Biochemist: How does a binder cover a surface where greasy side chains sit among charges and polar amides? That is the problem posed by this site, on a Eubacteriales protein of the glyoxalase/bleomycin resistance protein/dioxygenase superfamily.

The target sequence is: MITLKKMQHIGIIVPDAGLCAKWYIEHSGFKEKAEFHHEGSRVKFVYSADAGILCELIQRPQGSDDAQRAQLTGGWIDHIAYEVEDIEKEFETAKAEKLDIIEGIVEIPGFWEAGFQYFLVRSPGGEKVEYCKVL

The starting minibinder, 84 residues long, is: MRELLEAAIKRQVDMSKLVAKSGTESDLEDLFNYMKNSFAALGLKVDEESVEEVFEELYENPDDPEVVEKAMEIVLKADEEANQ

In silico complex, binder last:
């Protein structure tokens, strides 16, 4: 059984990360936290200290299925990420339990203060679940 | 098609109001690309002059009750001409 420490962020596919981040900041009291670009995606993090919520706003590459869907019908919640204490242990647990691992383990060494690691599974319901470690 | 385009243009109007309130040059670039991406996602062929015309109409006249219909007419005419 994977042991969770806390919820870390909500990943949201959006048609435009800049405009959507601006909307959250102007109308919901969020603050910009970080921005990065990865494999053609533009990603902006916005944080509300009052709500205790970190949103990851993900703009997929133009021409991708996700970008077209977001542009036509609006964005959606792609995944929820949960921080774990020992990501390598929990990844071995996910393999031992034969969870549907779709990505992992990925390390982003420049993210946060000392880096970030994650892996993704897909639930039987089809939603993505992320397990992550802020290093 | 027409309903999807109308919805996209209404979203553009809302985003234009957001950017006009406190936008930067980078926000304007995002806003322009957001509109072009809407037309591309709908499979519409809109020449650059018509794209610029629609952008300006929606950005400068977001509270005009006829602006959505004006924009739709420009887009649909441009697409029709491009497919001749």
């Amino acid at each position: 059984m994977i042991t969770l420490k806390k919820m870390q962020h909500i990943g949201i596919i959006v048609p435009d990360a800049g405009l959507c981040a601006k909307w959250y900041i102007e109308h919901s009291g969020f603050k910009e936290k970080a921005e990065f670009h990865h494999e053609g995606s533009r990603v902006k993090f916005v944080y509300s200290a009052d709500a205790g919520i970190l949103c990851e706003l993900i703009q997929r590459p133009q021409g991708s299925d996700d970008a077209q869907r977001a542009q036509l019908t609006g964005g959606w919640i792609d995944h929820i990420a949960y921080e774990v204490e020992d990501i390598e242990k929990e990844f071995e647990t996910a393999k031992a339990e034969k969870l549907d691992i779709i990505e992992g383990i990925v390390e982003i060494p420049g993210f946060w203060e000392a880096g970030f690691q994650y892996f993704l599974v897909r639930s039987p319901g089809g939603e993505k679940v992320e397990y992550c470690k802020v290093l | 098609m027409r309903e999807l385009l109308e919805a996209a243009i209404k979203r553009q109007v809302d985003m234009s109001k957001l950017v006009a309130k406190s936008g930067t040059e980078s926000d304007l670039e995002d806003l322009f690309n957001y509109m072009k991406n809407s037309f591309a996602a709908l499979g519409l062929k809109v020449d650059e002059e018509s794209v610029e015309e629609v952008f300006e109409e929606l950005y400068e006249n977001p509270d005009d009750p006829e602006v959505v219909e004006k924009a739709m007419e420009i887009v649909l005419k441009a697409d029709e001409e491009a497919n001749q």

Structural biologist: The binder lays its first two helices across target Leu19, Trp23 and Leu72, and must also accommodate the target's charged Asp16, Lys22, Glu26 and Arg42. All structures and outcomes here are computed, and none is confirmed by experiment.

Biochemist: In the first round, does the D27E/D30H/L31M variant hold on to the target more tightly?

Structural biologist: Seemingly not; its predicted grip loosens greatly. In the starting binder's second helix, Asp27 forms a salt bridge with target Lys22, Asp30 forms one with target Arg42, and Leu31 grazes target Leu19. The variant cannot be placed reliably, so disrupted charge pairing is only a guess.

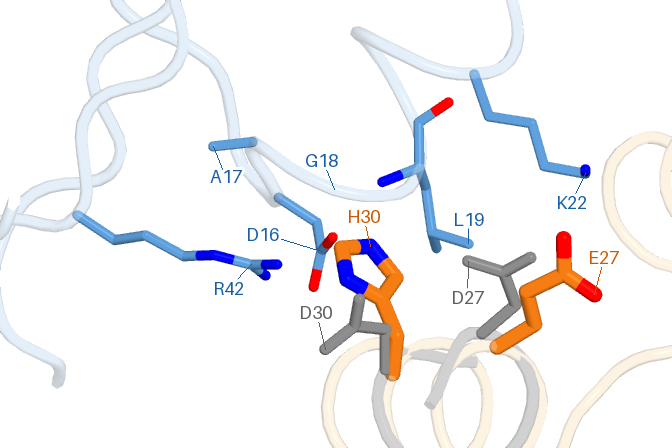
D30H and D27E laid onto the earlier pose, with old side chains gray, new ones orange and target residues, including Asp16, Lys22 and Arg42, blue. Throughout, dashed lines are the polar contacts of just the one model drawn; the text goes by what most predictions agree on, which may be fewer bonds.

Biochemist: In which direction does M15F push binding?

Structural biologist: Upward, in the prediction. Met15, in the binder's first helix, rests on target Leu19. Phenylalanine keeps that contact and also reaches target Cys20, probably because its broad ring covers more nonpolar surface. M15F is carried forward.

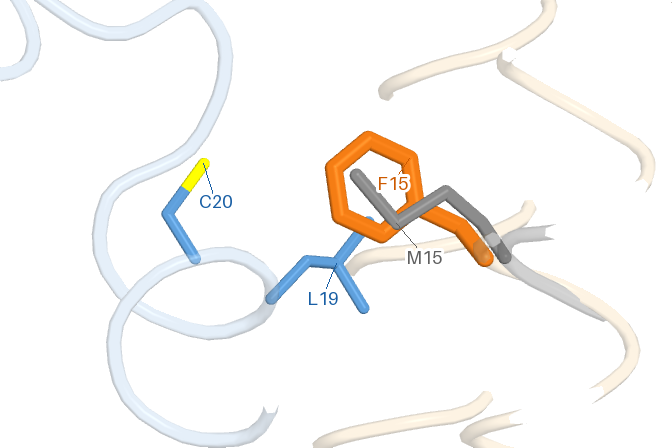
M15F beside target Leu19 and Cys20.

Biochemist: Explain what F15Q does to binding.

Structural biologist: It is predicted to impair binding. Glutamine still meets target Leu19 but gives up Cys20, and binder Ser38 loses a backbone hydrogen bond to target Gln71. A polar amide seems a poorer cover for this patch, so Phe15 stays.

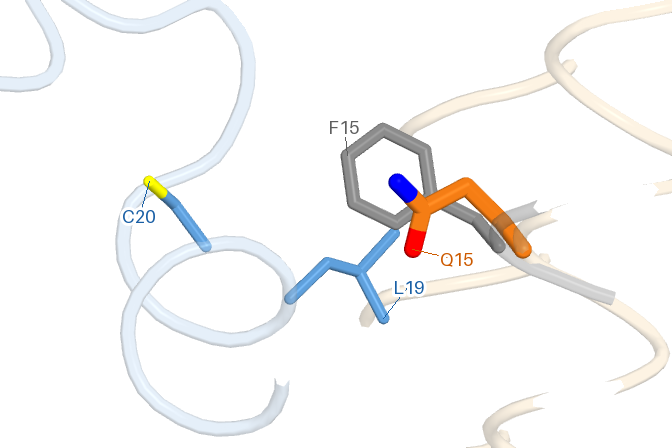
F15Q beside target Leu19 and Cys20.

Biochemist: Describe how the L18M variant binds compared with the best design so far.

Structural biologist: It is modelled to bind more tightly, and is kept. Leu18, in the binder's first helix, lies against target Lys22, Trp23 and Glu26. Methionine trades Glu26 for Leu19, suggesting that its flexible, unbranched chain settles better onto the hydrophobic part of that target helix.

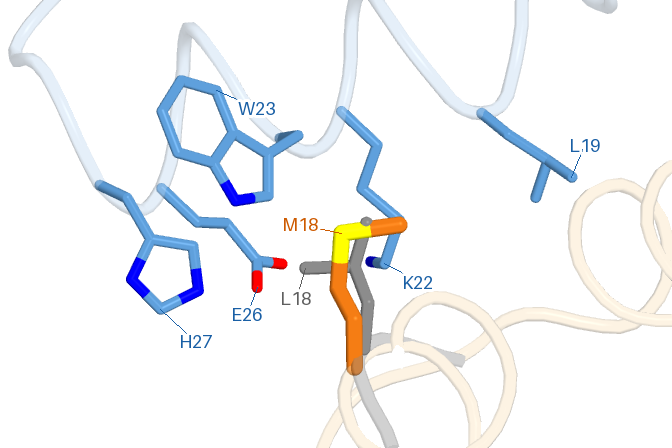
L18M among target Leu19, Lys22, Trp23 and Glu26.

Biochemist: Does A8M/A40E/L42A strengthen the binder's hold?

Structural biologist: Yes, it strengthens predicted binding, and all three substitutions are carried forward. In the first helix, Met8 reaches target Leu72, where alanine had no lasting contact. In the second, Glu40 newly brushes target Gln62, while Ala42 largely withdraws from Leu72.

Binder Arg11 also gains contact with target Thr73, while target Gln71 loses its hydrogen bond from Arg11 and its packing with binder Tyr34 and Ala41. Met8 may take over the job of covering Leu72, but no single substitution can be credited.

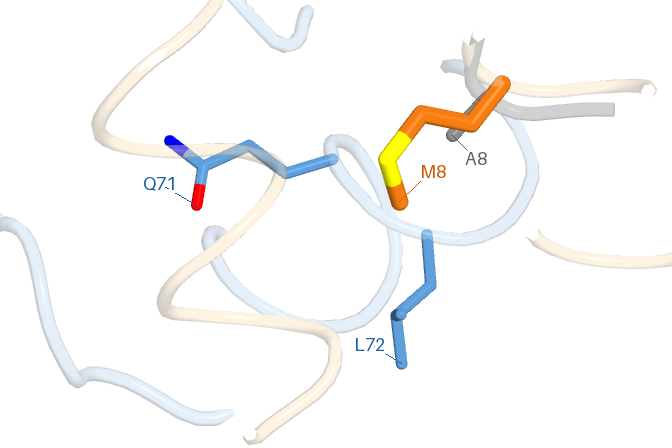
A8M near target Gln71 and Leu72.

Biochemist: Does the L31Y/E40P/A42M variant hold on more tightly?

Structural biologist: Seemingly not; its computed grip is far looser. Binder Tyr31 meets target Leu19 as leucine did, Met42 rests on target Leu72, and Pro40 loses the light touch on target Gln62. Neighbouring binder Ala41 loses its backbone hydrogen bond to target Gln68 and its contact with Leu72. Proline may distort the second helix, though its effect is not isolated.

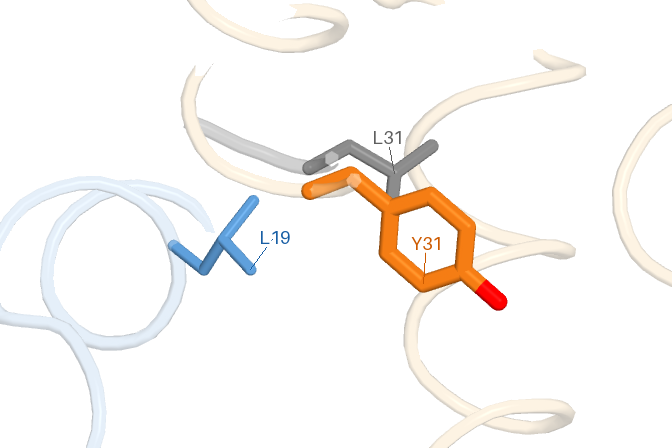
L31Y beside target Leu19.

Biochemist: Which way does M18A push binding?

Structural biologist: Steeply downward, by prediction. Alanine keeps target Trp23 but no longer reaches Leu19 or Lys22, and binder Asp27 stops packing against Lys22. New contacts, from binder Lys21 to target Glu26 and binder Asn37 to target Gln62, apparently cannot replace the missing bulk.

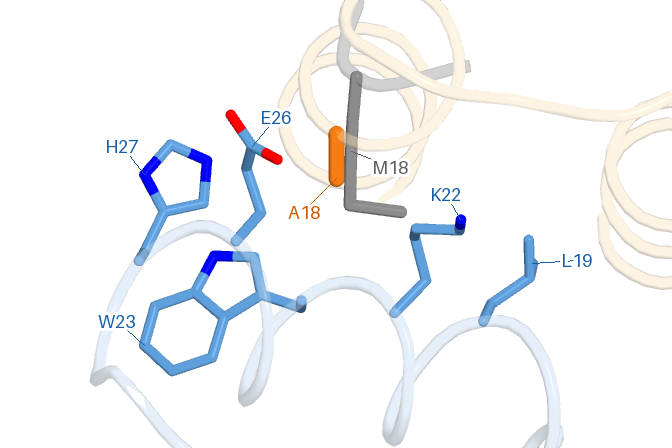
M18A among target Leu19, Lys22, Trp23 and Glu26.

Biochemist: Explain what Y34W does to binding.

Structural biologist: It impairs modelled binding. Tyr34, in the binder's second helix, lies over target Pro15, Asp16 and Leu19, and tryptophan touches the same residues. The contacts do not explain the loss, although the larger ring or missing hydroxyl might matter.

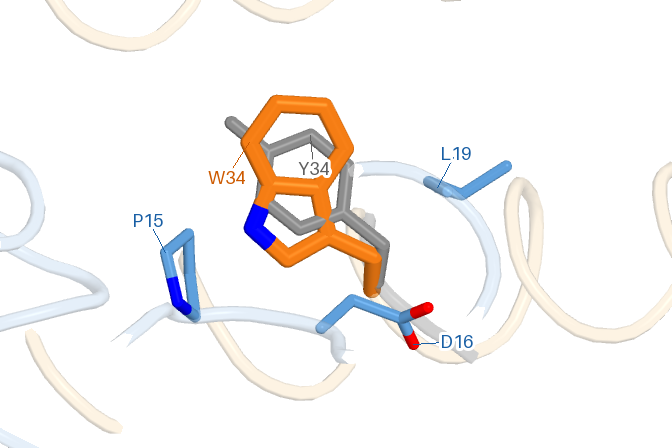
Y34W beside target Pro15, Asp16 and Leu19.

Biochemist: How does the M18L variant compare with the best design so far?

Structural biologist: It is expected to bind more weakly. Restoring leucine brings back the contact with target Glu26 and gives up target Leu19. This mirrors the earlier round and supports the idea that methionine's reach to Leu19 is useful.

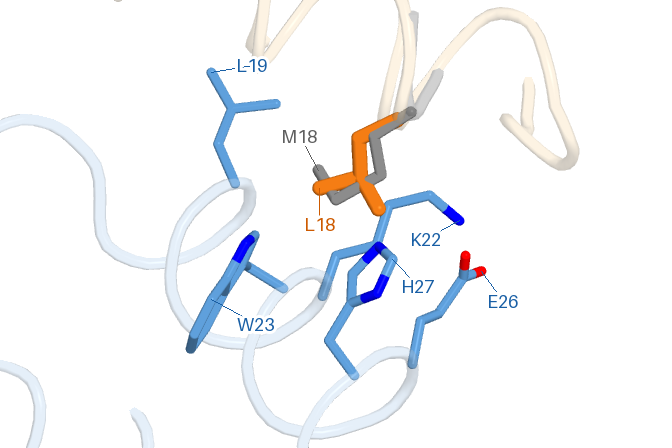
M18L among target Leu19, Lys22, Trp23 and Glu26.

Biochemist: Does F15D strengthen the hold on the target?

Structural biologist: No, predicted binding gets much weaker. Aspartate touches target Leu19 but not Cys20. Binder Arg11 also leaves target Thr73, though binder Ala41 regains target Gln71. Stripping water from a carboxylate to press it against a leucine is probably costly.

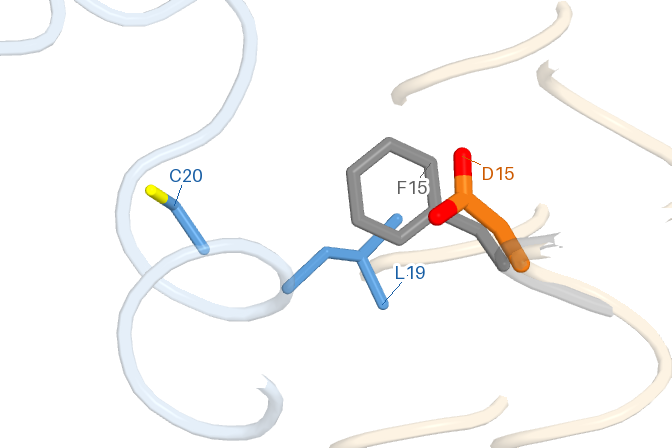
F15D beside target Leu19 and Cys20.

Biochemist: Does the S22Y/D30H/E40T variant grip more tightly?

Structural biologist: Seemingly not; its modelled grip loosens sharply. Ser22, in the binder's loop, hydrogen-bonds through its side chain to target Lys22 and Glu26. Tyrosine keeps only the backbone bond to Lys22 and leans on Glu26. Binder His30 stays on target Leu19 without the salt bridge to Arg42, Thr40 has no lasting contact, and binder Leu31 slips off Leu19. The lost polar pairings plausibly share the blame.

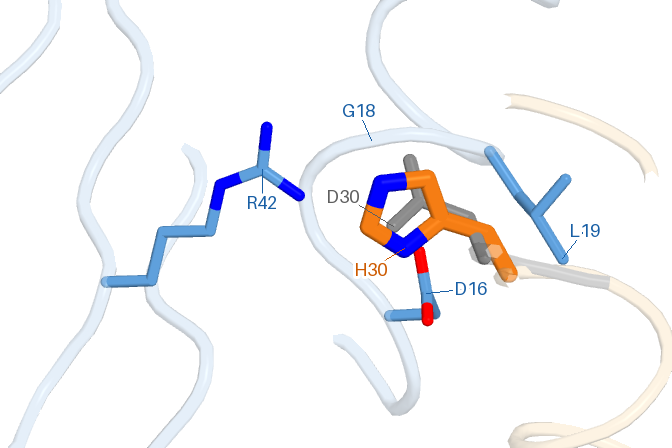
D30H near target Asp16, Leu19 and Arg42.

Biochemist: In which direction does M18L/D30F/S38L move binding?

Structural biologist: Far downward, as computed. The variant has no dependable placement, so its contacts are unknown. M18L is already unfavorable alone, Phe30 cannot form a salt bridge with target Arg42, and Leu38 adds bulk in the second helix where serine only skimmed target Gln71. Any of these could contribute.

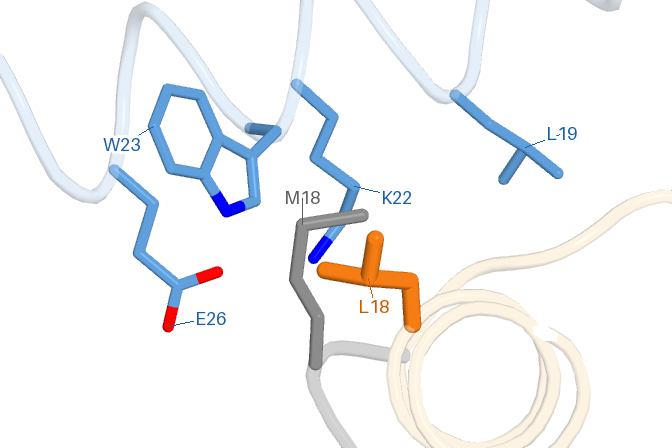
M18L with target Leu19, Lys22, Trp23 and Glu26.

Biochemist: Explain the effect of D27N on binding.

Structural biologist: It is predicted to impair binding severely. Asparagine is about the size of aspartate and still lies against target Lys22, but it is neutral and the salt bridge disappears. Binder Met8 also leaves target Leu72, while binder Ser38 and Ala41 gain contacts with target Gln71. The missing charge is the likeliest cause.

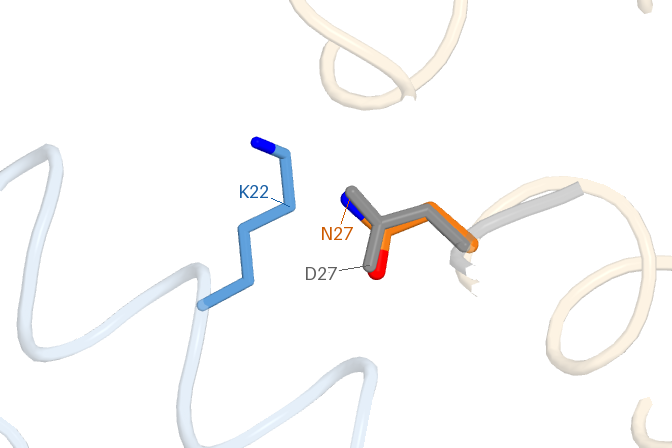
D27N beside target Lys22.

Biochemist: Describe how R11H/S22A/D30A binds relative to the best design so far.

Structural biologist: Much more weakly, the prediction says. Arg11, in the binder's first helix, hydrogen-bonds to the backbone of target Leu72, whereas histidine merely grazes target Thr73 and Gly74. Binder Ala22 lacks the hydroxyl that bonded to target Lys22 and Glu26, and Ala30 loses the bridge to target Arg42. Binder Met8, Leu31 and Tyr34 also shed contacts, so the damage cannot be pinned on one substitution.

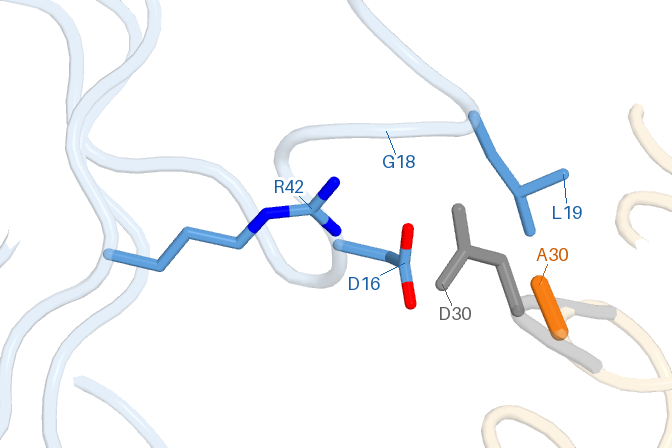
D30A near target Asp16, Leu19 and Arg42.

Biochemist: Does R11E/D27A/E40Q strengthen the binder's hold?

Structural biologist: No, computed binding gets weaker. Binder Glu11 loses arginine's contacts with target Leu72 and Thr73, and Met8 leaves Leu72 too. Ala27 only brushes target Leu19 and Lys22, with no salt bridge, while Gln40 skims target Gln62 as glutamate did. The contacts do not explain why this costs less than D27N alone.

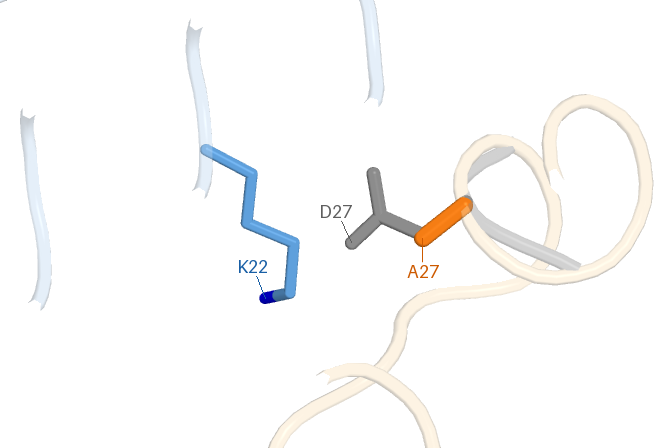
D27A beside target Lys22.

Biochemist: Does the F15V variant hold on to the target more tightly?

Structural biologist: Seemingly not; its predicted grip is much looser. Valine keeps target Leu19 but misses Cys20, and binder Leu31 loses Leu19. Being hydrophobic appears insufficient here: valine is short, and its branching close to the backbone also suits a helix poorly.

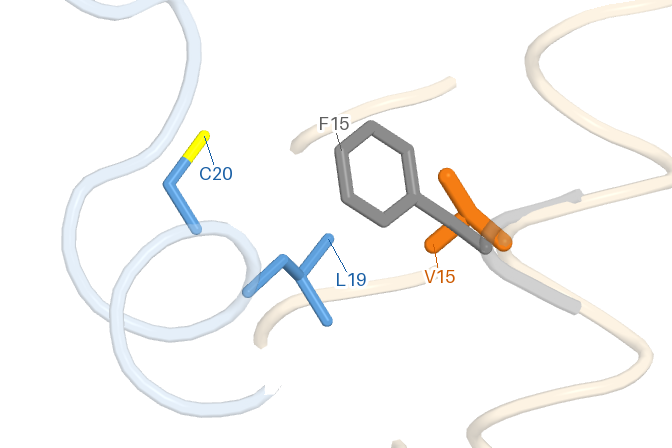
F15V beside target Leu19 and Cys20.

Biochemist: In which direction does E29K push binding?

Structural biologist: Nowhere; predicted binding stays about where it was. Neither glutamate nor lysine at this position in the second helix makes lasting contact with the target, which probably explains why reversing the charge matters so little. Glu29 stays.

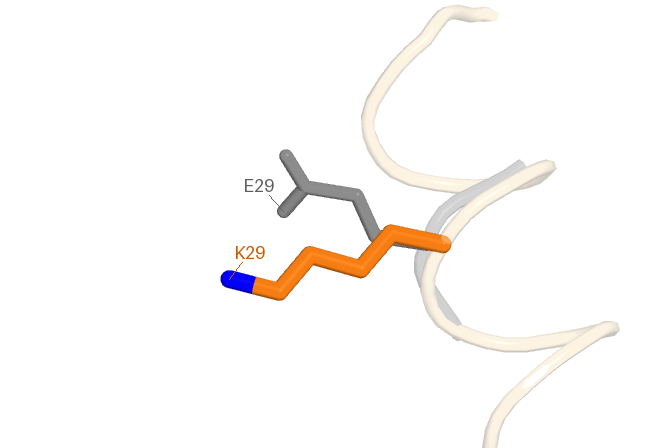
E29K, with no target residue close enough to be drawn.

Biochemist: Which design is best overall?

Structural biologist: The one carrying A8M/M15F/L18M/A40E/L42A. It is predicted to bind far better than the start, and its interface is modelled with confidence.

Its sequence is: MRELLEAMIKRQVDFSKMVAKSGTESDLEDLFNYMKNSFEAAGLKVDEESVEEVFEELYENPDDPEVVEKAMEIVLKADEEANQ

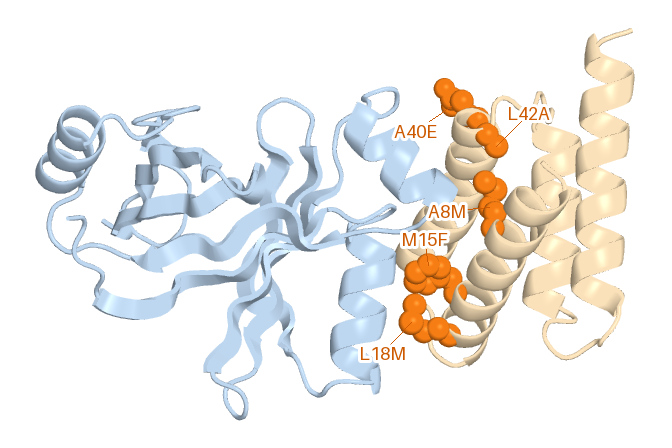
The whole final complex, with the target pale blue, the binder pale orange and side chains that differ from the start as orange spheres.

Biochemist: So what does this target want from a binder?

Structural biologist: The predictions favor well-fitted hydrophobic cover around target Leu19. On the binder, that means an aromatic Phe15 that also reaches target Cys20, a long, flexible Met18 that extends over target Lys22 and Trp23, and tyrosine rather than tryptophan at 34, with Leu31 alongside.

Around that patch, they favor a negative Asp27 facing target Lys22. Binder Ser22, bonding to target Lys22 and Glu26, and Asp30, pairing with target Arg42, also look worth keeping, though the evidence comes only from combined substitutions. The same caution applies to binder Met8 and Arg11, which join Ala41 around target Leu72.

The predictions argue against short or polar side chains at binder position 15, alanine or leucine at 18, removing either salt bridge and, more tentatively, proline in the second helix.